Shaping a minibinder for ribosomal protein mL53

A phenylalanine on a beta strand lies at the heart of this site, with helices, loops and another strand supplying the surface around it. It belongs to the target, large ribosomal subunit protein mL53 from Neoptera, whose sequence here may cover only one domain.

Target sequence: MSLPFSGTKSKSAGLVSAIRKQTLLLNLKPVKKVSVKFDPFSQNAATARNFMYYLLSPKIIKTNPLCLVRNEVVNDRSESTIDVSLVNGESVLFKCQNLTVLEIFQQFNKHITPLAPKEEVTEILVTKTDKKKGGKR

Starting minibinder, 66 residues: SMLQKLTDFLERADNYEYQLKAMNLLFGYVDEIKENGEATEEVDEKYQRKLDKLEKEYEKYLKENQ

The two are predicted to dock like this:
Amino acid sequence: MSLPFSGTKSKSAGLVSAIRKQTLLLNLKPVKKVSVKFDPFSQNAATARNFMYYLLSPKIIKTNPLCLVRNEVVNDRSESTIDVSLVNGESVLFKCQNLTVLEIFQQFNKHITPLAPKEEVTEILVTKTDKKKGGKR
Amino acid sequence: SMLQKLTDFLERADNYEYQLKAMNLLFGYVDEIKENGEATEEVDEKYQRKLDKLEKEYEKYLKENQ
């Protein structure tokens, strides 16, 4: 007898759980724009596709509804990339040829998510651009 | 071409639900092309109908959320 759910599913079930653990930690407050470039015929397009499937959920989008998410579809068989533009003017580029979806979210939570303010959401009025260091602005 | 139409919609959609739906259509179409070895009229018509329905839903969404 095989049960559809027994908690002993394939190894891919463990990977999905690990990815979801990372996505629960995500905060898009530091993010201005996410640009995903991919060729749907490329081998690594699956990584970009899966990244988008996990990223585009109501819980994650709610952390910053003003964050822009854009797709660029190409046909030159180039490597899929995920370009995360931050509100501080810097950006992070993930190259999907060398990273799995899990690794991308782990790096996101290591380098981007900590830039979010620890306070509650206080989006009463956004009237100020940061001019302290400016970054690449 | 059907591929270009799917691509154009995915790139212009600015709501995450419609981006996900467009991505599903695009990759579904690509998967069928890979399986058949070529685009066929039957597959193109199938995805044209799916895209037409999705575009109609998106236009309704835009009117309701102007």

All the structures and binding effects described here are predicted by computation, not measured in a laboratory.

That phenylalanine is the target's Phe38, and at the start the binder surrounds it with Leu10 from its first helix and Met23, Leu26 and Phe27 from its second. The second helix spans the site, from the target's Pro58 and Ile61 at one end to its Pro40 and Phe41 at the other. Each variant below carries substitutions in the binder and is compared with the baseline, the best design so far.

What happens when Glu11→Asp shortens an acidic side chain in the first helix?

Result: The variant is inferior by the score. Glu11 hydrogen-bonds to the backbone of target Val73, whereas aspartate, probably too short to reach, only grazes target Arg70 and Asn71. Binder Leu3 also loses its contact with target Phe41, as does binder Leu10 with target Phe38.

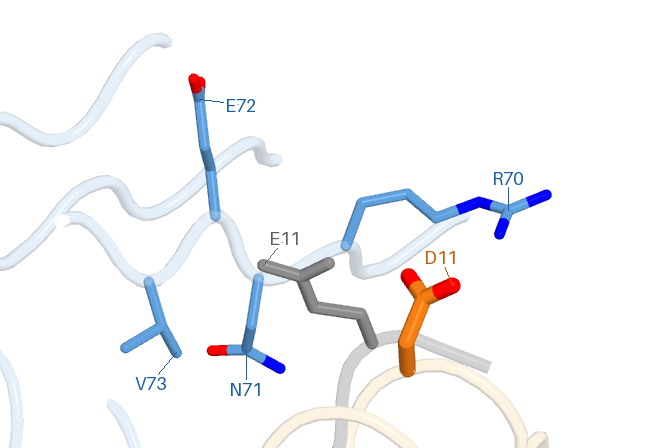
Glu11→Asp beside target Arg70, Asn71, Glu72 and Val73, with the old side chain gray, the new one orange and the target's residues blue. Dashes in these pictures mark polar contacts in a single prediction; some don't hold up in repeat predictions, and the text doesn't count them.

How does the second helix respond to Gln19→Val, Asn24→Gln, Leu26→Tyr and Val30→Ala together?

Result: The calculation strongly disfavors them and finds no reliable placement for the binder. In the baseline, Gln19 hydrogen-bonds to the backbone of target Val69, Asn24 brushes target Arg49, Leu26 rests on target Phe38, and Val30 meets target Pro40 and Phe41. A valine side chain cannot make glutamine's hydrogen bond, but the loss cannot be pinned on any one substitution.

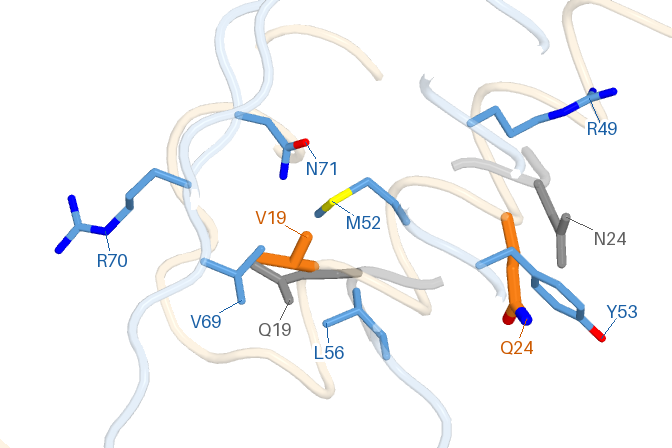
Gln19→Val and Asn24→Gln, with target residues including Arg49, Tyr53 and Val69.

What does Glu32→Ser, which removes a charge from the second helix, do?

Result: The score is about level, and the baseline stays. Neither side chain keeps a steady contact with the target, which probably explains the indifference.

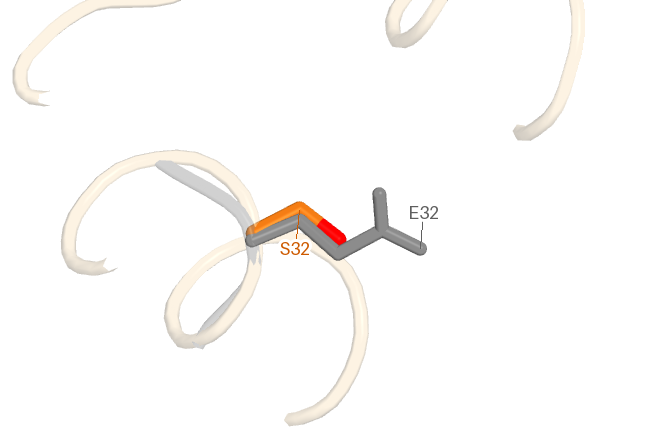
Glu32→Ser, with no target residue near enough to draw.

What comes of adding a hydroxyl group in the second helix through Phe27→Tyr?

Result: This substitution is disfavored by the calculation. Phe27 nestles among target Phe38, Pro40, Ala45 and Arg49. Tyrosine keeps most of that packing but meets Ala45 through a hydrogen bond to its backbone instead. Meanwhile, binder Tyr16 parts from target Ser57 and binder Met23 from target Phe38, suggesting that making room for the hydroxyl shifts the helix.

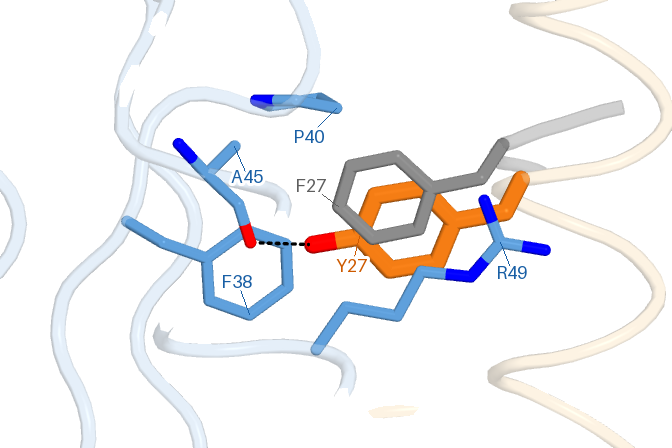
Phe27→Tyr among target Phe38, Pro40, Ala45 and Arg49.

How does Asp52→Glu, in the binder's third helix, fare?

Result: The calculation has no real preference, so aspartate remains. The charge is conserved, and neither residue engages the target in a lasting way.

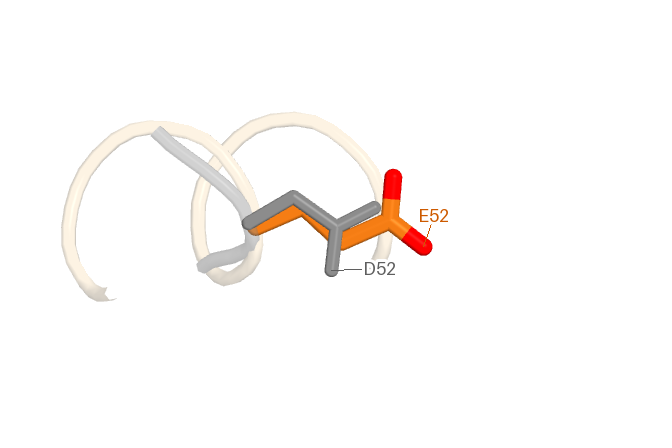
Asp52→Glu, with no target residue within drawing range.

What if Leu26→Arg puts a positive charge in the second helix?

Result: The variant is far inferior by the score. Leucine lies against target Phe38, while with arginine no dependable complex is predicted. This lone substitution is enough to cause the loss, plausibly because a charged group is costly to bury in a nonpolar patch.

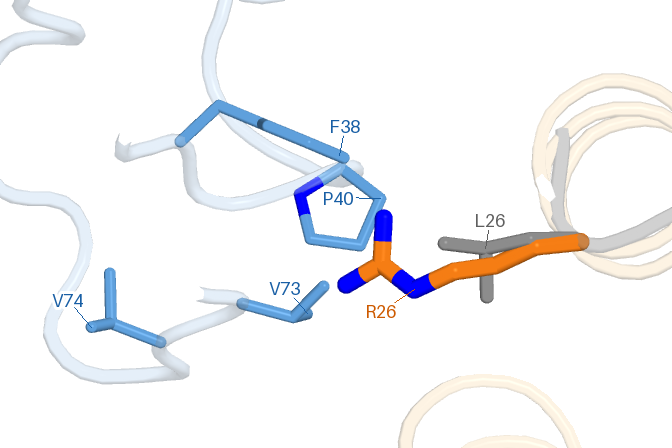
Leu26→Arg, laid onto the baseline's pose, near target Phe38, Pro40 and Val73.

Where do Thr7→Ile and Glu11→Gln in the first helix, with Leu20→Phe and Asn36→Tyr in the second, leave the design?

Result: It is inferior by the score. Ile7 touches target Val73 as threonine does, but Gln11 gives up the hydrogen bond to that residue's backbone. Position 20 switches from target Leu56 to Tyr53, binder Tyr16 loses target Ser57, and position 36 stays out of steady contact. The missing hydrogen bond may contribute, though its effect is not isolated.

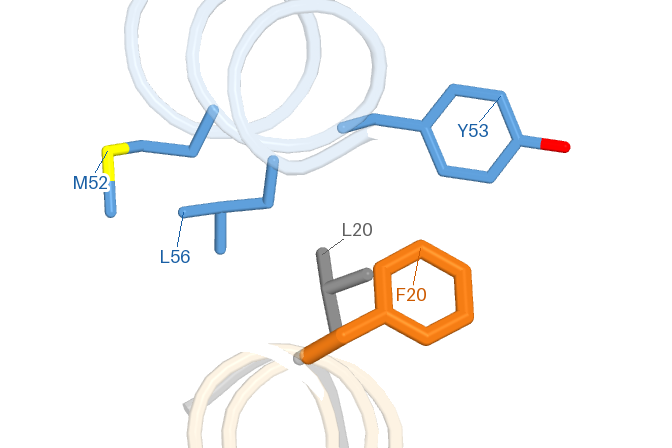
Leu20→Phe beside target Met52, Tyr53 and Leu56.

What follows from combining Thr7→Met, Glu11→Asp, Tyr16→Phe and Phe27→Ile across the same two helices?

Result: The combination is heavily disfavored by the calculation, and its position on the target is uncertain. It alters the binder's Thr7 and Glu11 contacts with target Val73, the ring next to target Phe38, and the tyrosine covering target Leu56, Ser57, Pro58 and Ile61. Glu11→Asp is already unfavorable alone, but how the other substitutions share the loss is unknown.

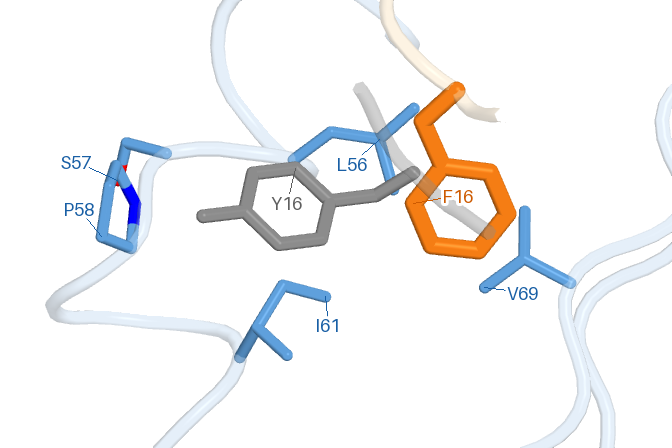
Tyr16→Phe with target Leu56, Ser57, Pro58, Ile61 and Val69.

How do Thr7→Ser and Leu10→Val in the first helix, Asp14→Ser in the following loop and Met23→Leu in the second helix fare together?

Result: The variant is superior by the score, and all four substitutions enter the baseline. Ser7 stays on target Val73, Val10 keeps target Asn71 while trading Phe38 for Val73, and position 14 still only skims target Arg70. Leu23 holds target Phe38 and Met52 but releases Arg49. In addition, binder Glu11 now lies against target Glu72, and binder Leu26 reaches target Val73. Shorter side chains may let the helices settle closer to the target's strand, although the credit belongs to the set as a whole.

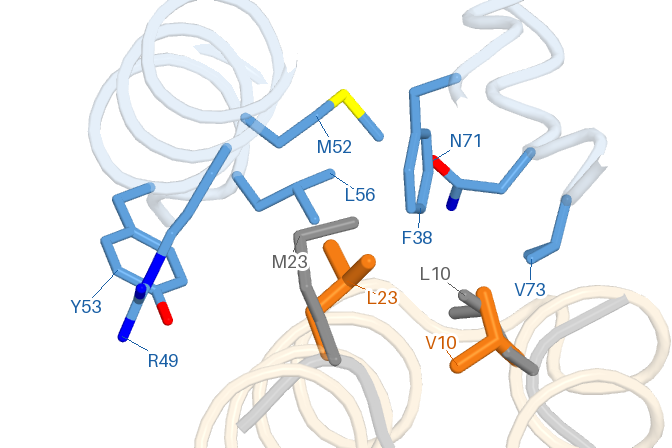
Met23→Leu and Leu10→Val, with target residues including Phe38, Met52, Asn71 and Val73.

What happens when Phe27→Leu exchanges an aromatic ring for a branched side chain?

Result: The calculation disfavors the exchange. Leucine keeps target Pro40 and Arg49 but misses Phe38 and Ala45. Binder Leu23 picks up target Arg49, while binder Tyr16 loses target Ser57. Being nonpolar seems insufficient here, and, given the tyrosine result, the pocket appears to suit a plain phenyl ring.

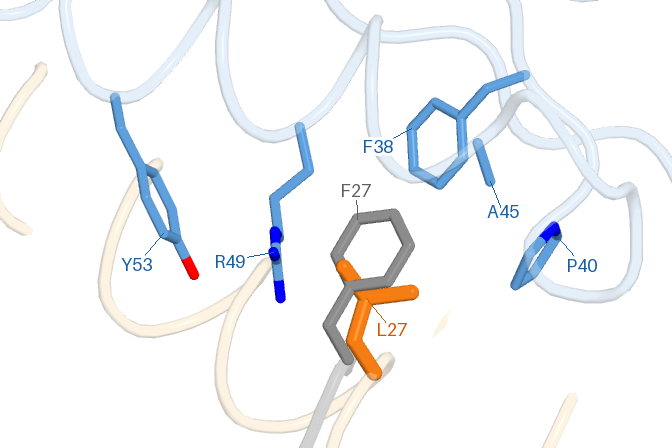
Phe27→Leu among target Phe38, Pro40, Ala45, Arg49 and Tyr53.

What do Leu26→Lys, Phe27→Leu, Asp31→Trp and Glu35→Arg do along the second helix?

Result: By the score this variant is far inferior, and no trustworthy arrangement emerges. In the baseline, Leu26 touches target Phe38 and Val73, Phe27 fills its pocket, Asp31 forms a salt bridge with target Arg49, and Glu35 has no steady partner on the target. Lysine at 26 recalls the earlier arginine, but removing the ring and the salt bridge could also matter.

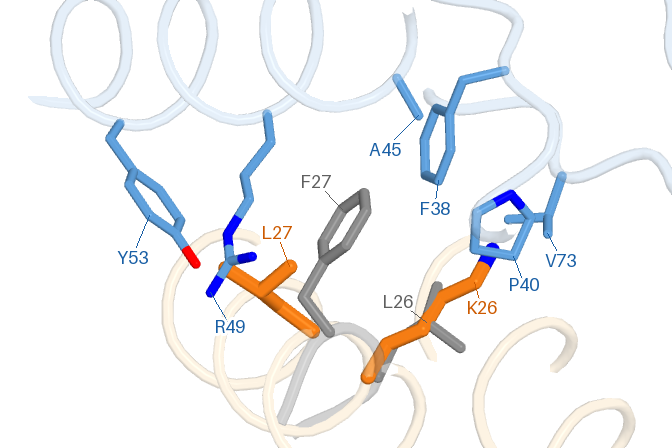
Phe27→Leu and Leu26→Lys, laid onto the baseline's pose, near target Phe38, Pro40, Arg49 and Val73.

How does the design respond when Asn24→Val makes a second-helix position nonpolar?

Result: Valine is favored by the calculation and joins the baseline. Just before this substitution, Asn24 hydrogen-bonds to target Tyr53, and valine packs against that tyrosine instead. A likely reason for the gain is that water competes for a surface hydrogen bond, whereas a nonpolar side chain benefits from covering an aromatic ring.

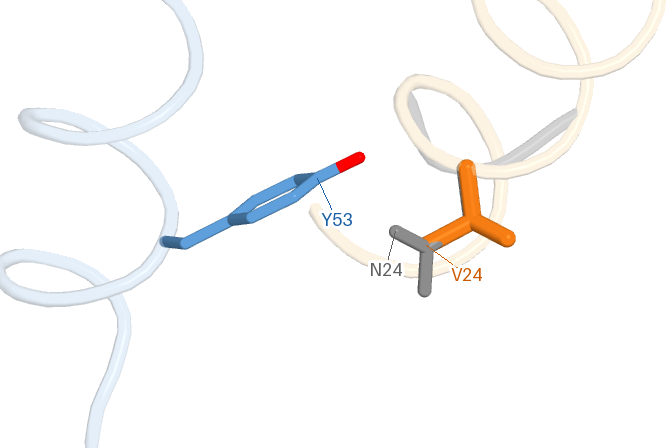
Asn24→Val next to target Tyr53.

What if Tyr16→Gly removes a side chain near the start of the second helix?

Result: The variant is inferior by the score. Tyrosine spreads over target Leu56, Ser57, Pro58 and Ile61, while glycine scarcely reaches Leu56. Lost packing is the likely cause, and glycine's flexibility may also loosen the helix.

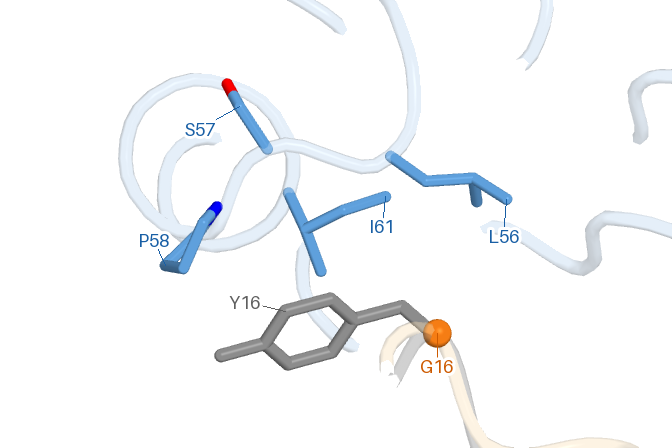
Tyr16→Gly facing target Leu56, Ser57, Pro58 and Ile61.

What comes of Tyr16→Arg, Leu20→His, Leu26→Phe and Lys34→Pro, all in the second helix?

Result: The calculation strongly disfavors this set. Arg16 keeps target Leu56 and Ile61 but not Ser57 or Pro58. His20 retains target Tyr53 and Leu56, and Phe26 retains target Phe38, Pro40 and Val73. Pro34 drops lysine's contact with target Phe41, and binder Phe27 slips off target Ala45. Thinner packing at both ends and proline's tendency to disrupt helices are plausible causes that this variant cannot separate.

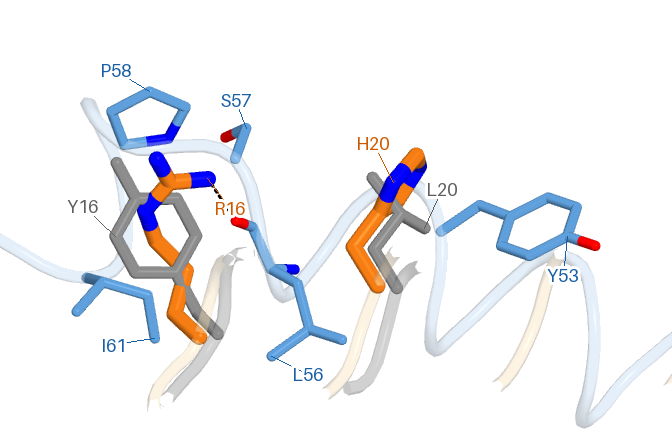
Tyr16→Arg and Leu20→His with target Tyr53, Leu56, Ser57, Pro58 and Ile61.

How does Glu11→Asp fare alongside Gln19→His, Leu20→Phe and Ile33→Glu?

Result: The variant is far inferior by the score and cannot be placed with confidence. It replaces both Glu11 and Gln19, which hydrogen-bond to the target's backbone at Val73 and Val69 respectively. It also enlarges the residue lying on target Tyr53 and Leu56, and puts a charge where Ile33 meets target Phe41. Any of these could contribute.

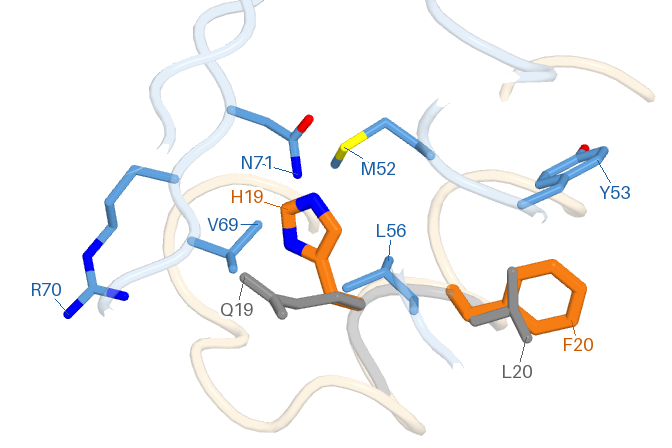
Gln19→His and Leu20→Phe, laid onto the baseline's pose, near target Tyr53, Leu56 and Val69.

What happens with Tyr16→Thr, Gln19→Glu, Leu20→Val and Phe27→Glu on the second helix?

Result: These substitutions are sharply disfavored by the calculation, leaving no convincing model of the complex. Two side chains beside target Leu56 shrink, and charged glutamate at 19 cannot donate a hydrogen bond to target Val69. Glutamate at 27 probably suits its largely nonpolar pocket poorly, even with target Arg49 nearby, though the individual effects are unresolved.

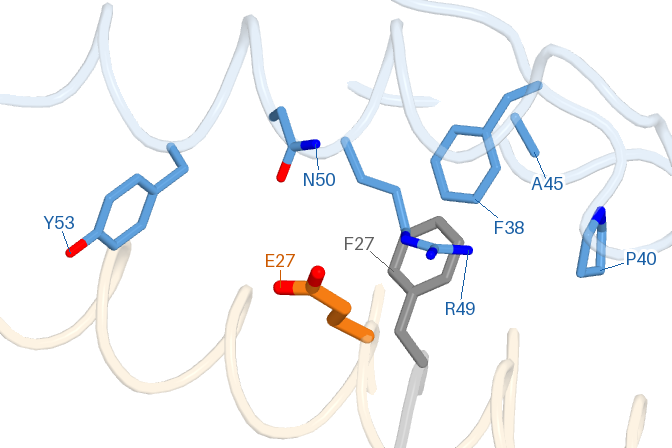
Phe27→Glu, with target residues including Phe38, Pro40, Ala45 and Arg49.

What does a branched, nonpolar side chain do in Tyr16→Ile?

Result: Isoleucine is inferior to tyrosine by the score. It preserves the contacts with target Leu56 and Ile61 but loses Ser57 and Pro58. Taken with the glycine result, this suggests that the patch rewards the breadth of an aromatic ring.

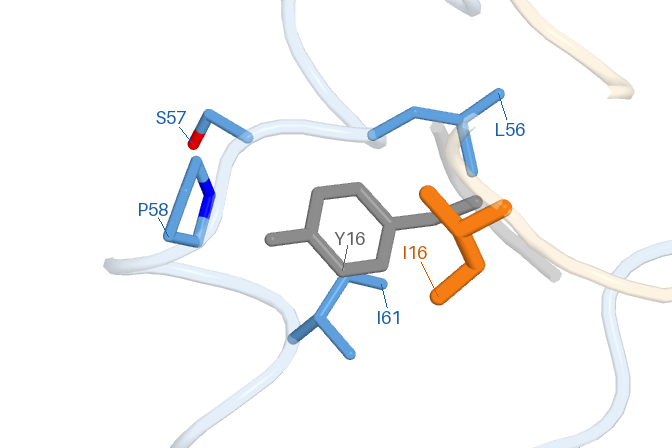
Tyr16→Ile facing target Leu56, Ser57, Pro58 and Ile61.

What if Ser14→Trp places a large ring in the loop between the first two helices?

Result: The two designs are roughly tied by the score, and serine stays. Tryptophan leans on target Arg70, whereas serine has no persistent contact. The contacts alone do not explain why this addition brings no gain.

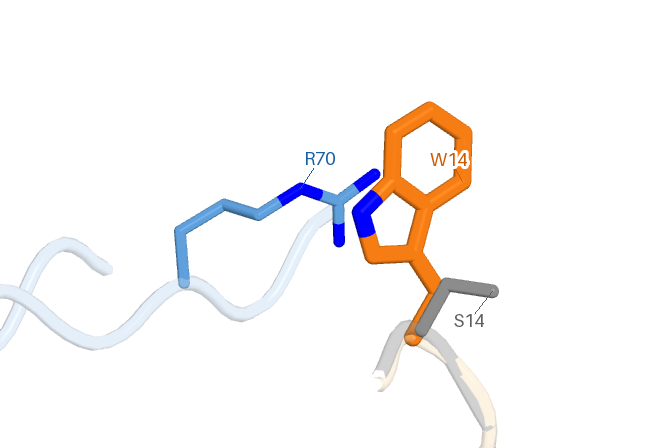
Ser14→Trp beside target Arg70.

How do Glu11→Asn and the third-helix substitution Glu57→Lys combine with the reversions Leu23→Met and Val24→Asn?

Result: The calculation disfavors the variant by a wide margin. Asn11 keeps the backbone hydrogen bond to target Val73 and packs against it, but leaves target Glu72. Met23 adds target Arg49 to its contacts with Phe38 and Met52, Asn24 abandons target Tyr53 and only grazes Arg49, and binder position 57 remains uninvolved. Undoing the favorable valine probably accounts for part of the loss.

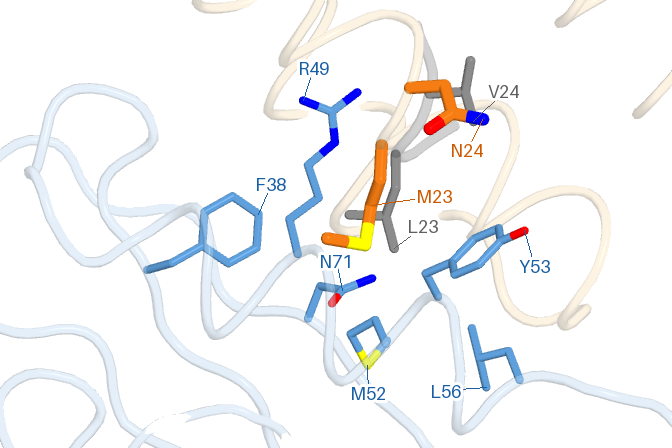
Leu23→Met and Val24→Asn, with target residues including Phe38, Arg49, Met52 and Tyr53.

The best design overall carries Thr7→Ser, Leu10→Val, Asp14→Ser, Met23→Leu and Asn24→Val. It is superior to the starting design by the score, and its interface is predicted with confidence.

Final sequence: SMLQKLSDFVERASNYEYQLKALVLLFGYVDEIKENGEATEEVDEKYQRKLDKLEKEYEKYLKENQ

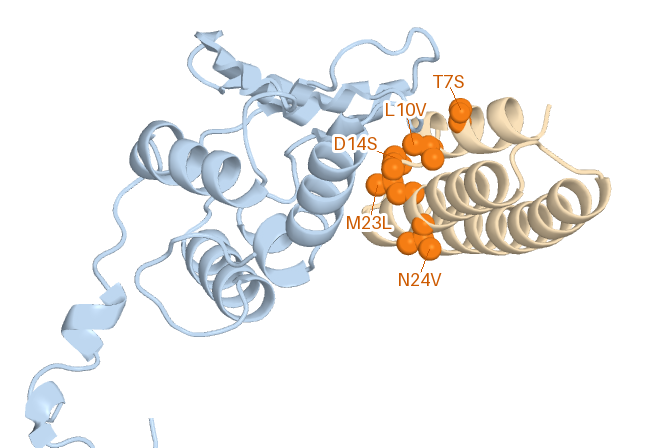
The whole final complex, with the target pale blue, the binder pale orange and the side chains that differ from the start as orange spheres.

Against this target, the predictions favor a largely nonpolar face along the binder's second helix. At its center, Leu23, Leu26 and Phe27 gather around target Phe38, with phenylalanine preferred to both tyrosine and leucine at 27. Toward one end, Leu20 and Val24 cover target Tyr53, and Tyr16 serves the patch from target Leu56 to Ile61 better than glycine or isoleucine does. At the other end, binder Leu3, Val30, Ile33 and Lys34 surround target Phe41, though none of them is tested alone.

Along the target's strand, the favored design pairs compact side chains at 7 and 10, adopted as part of a group, with hydrogen bonds from Glu11 and Gln19 to the target's backbone. The predictions argue against shortening Glu11 to aspartate, placing a positive charge at 26, removing the rings at 16 or 27, and returning to asparagine at 24. The substitutions tried alone at binder positions 14, 32 and 52 make little difference. An extra contact or hydrogen bond does not by itself improve predicted binding, which appears to depend more on how well the whole face fits.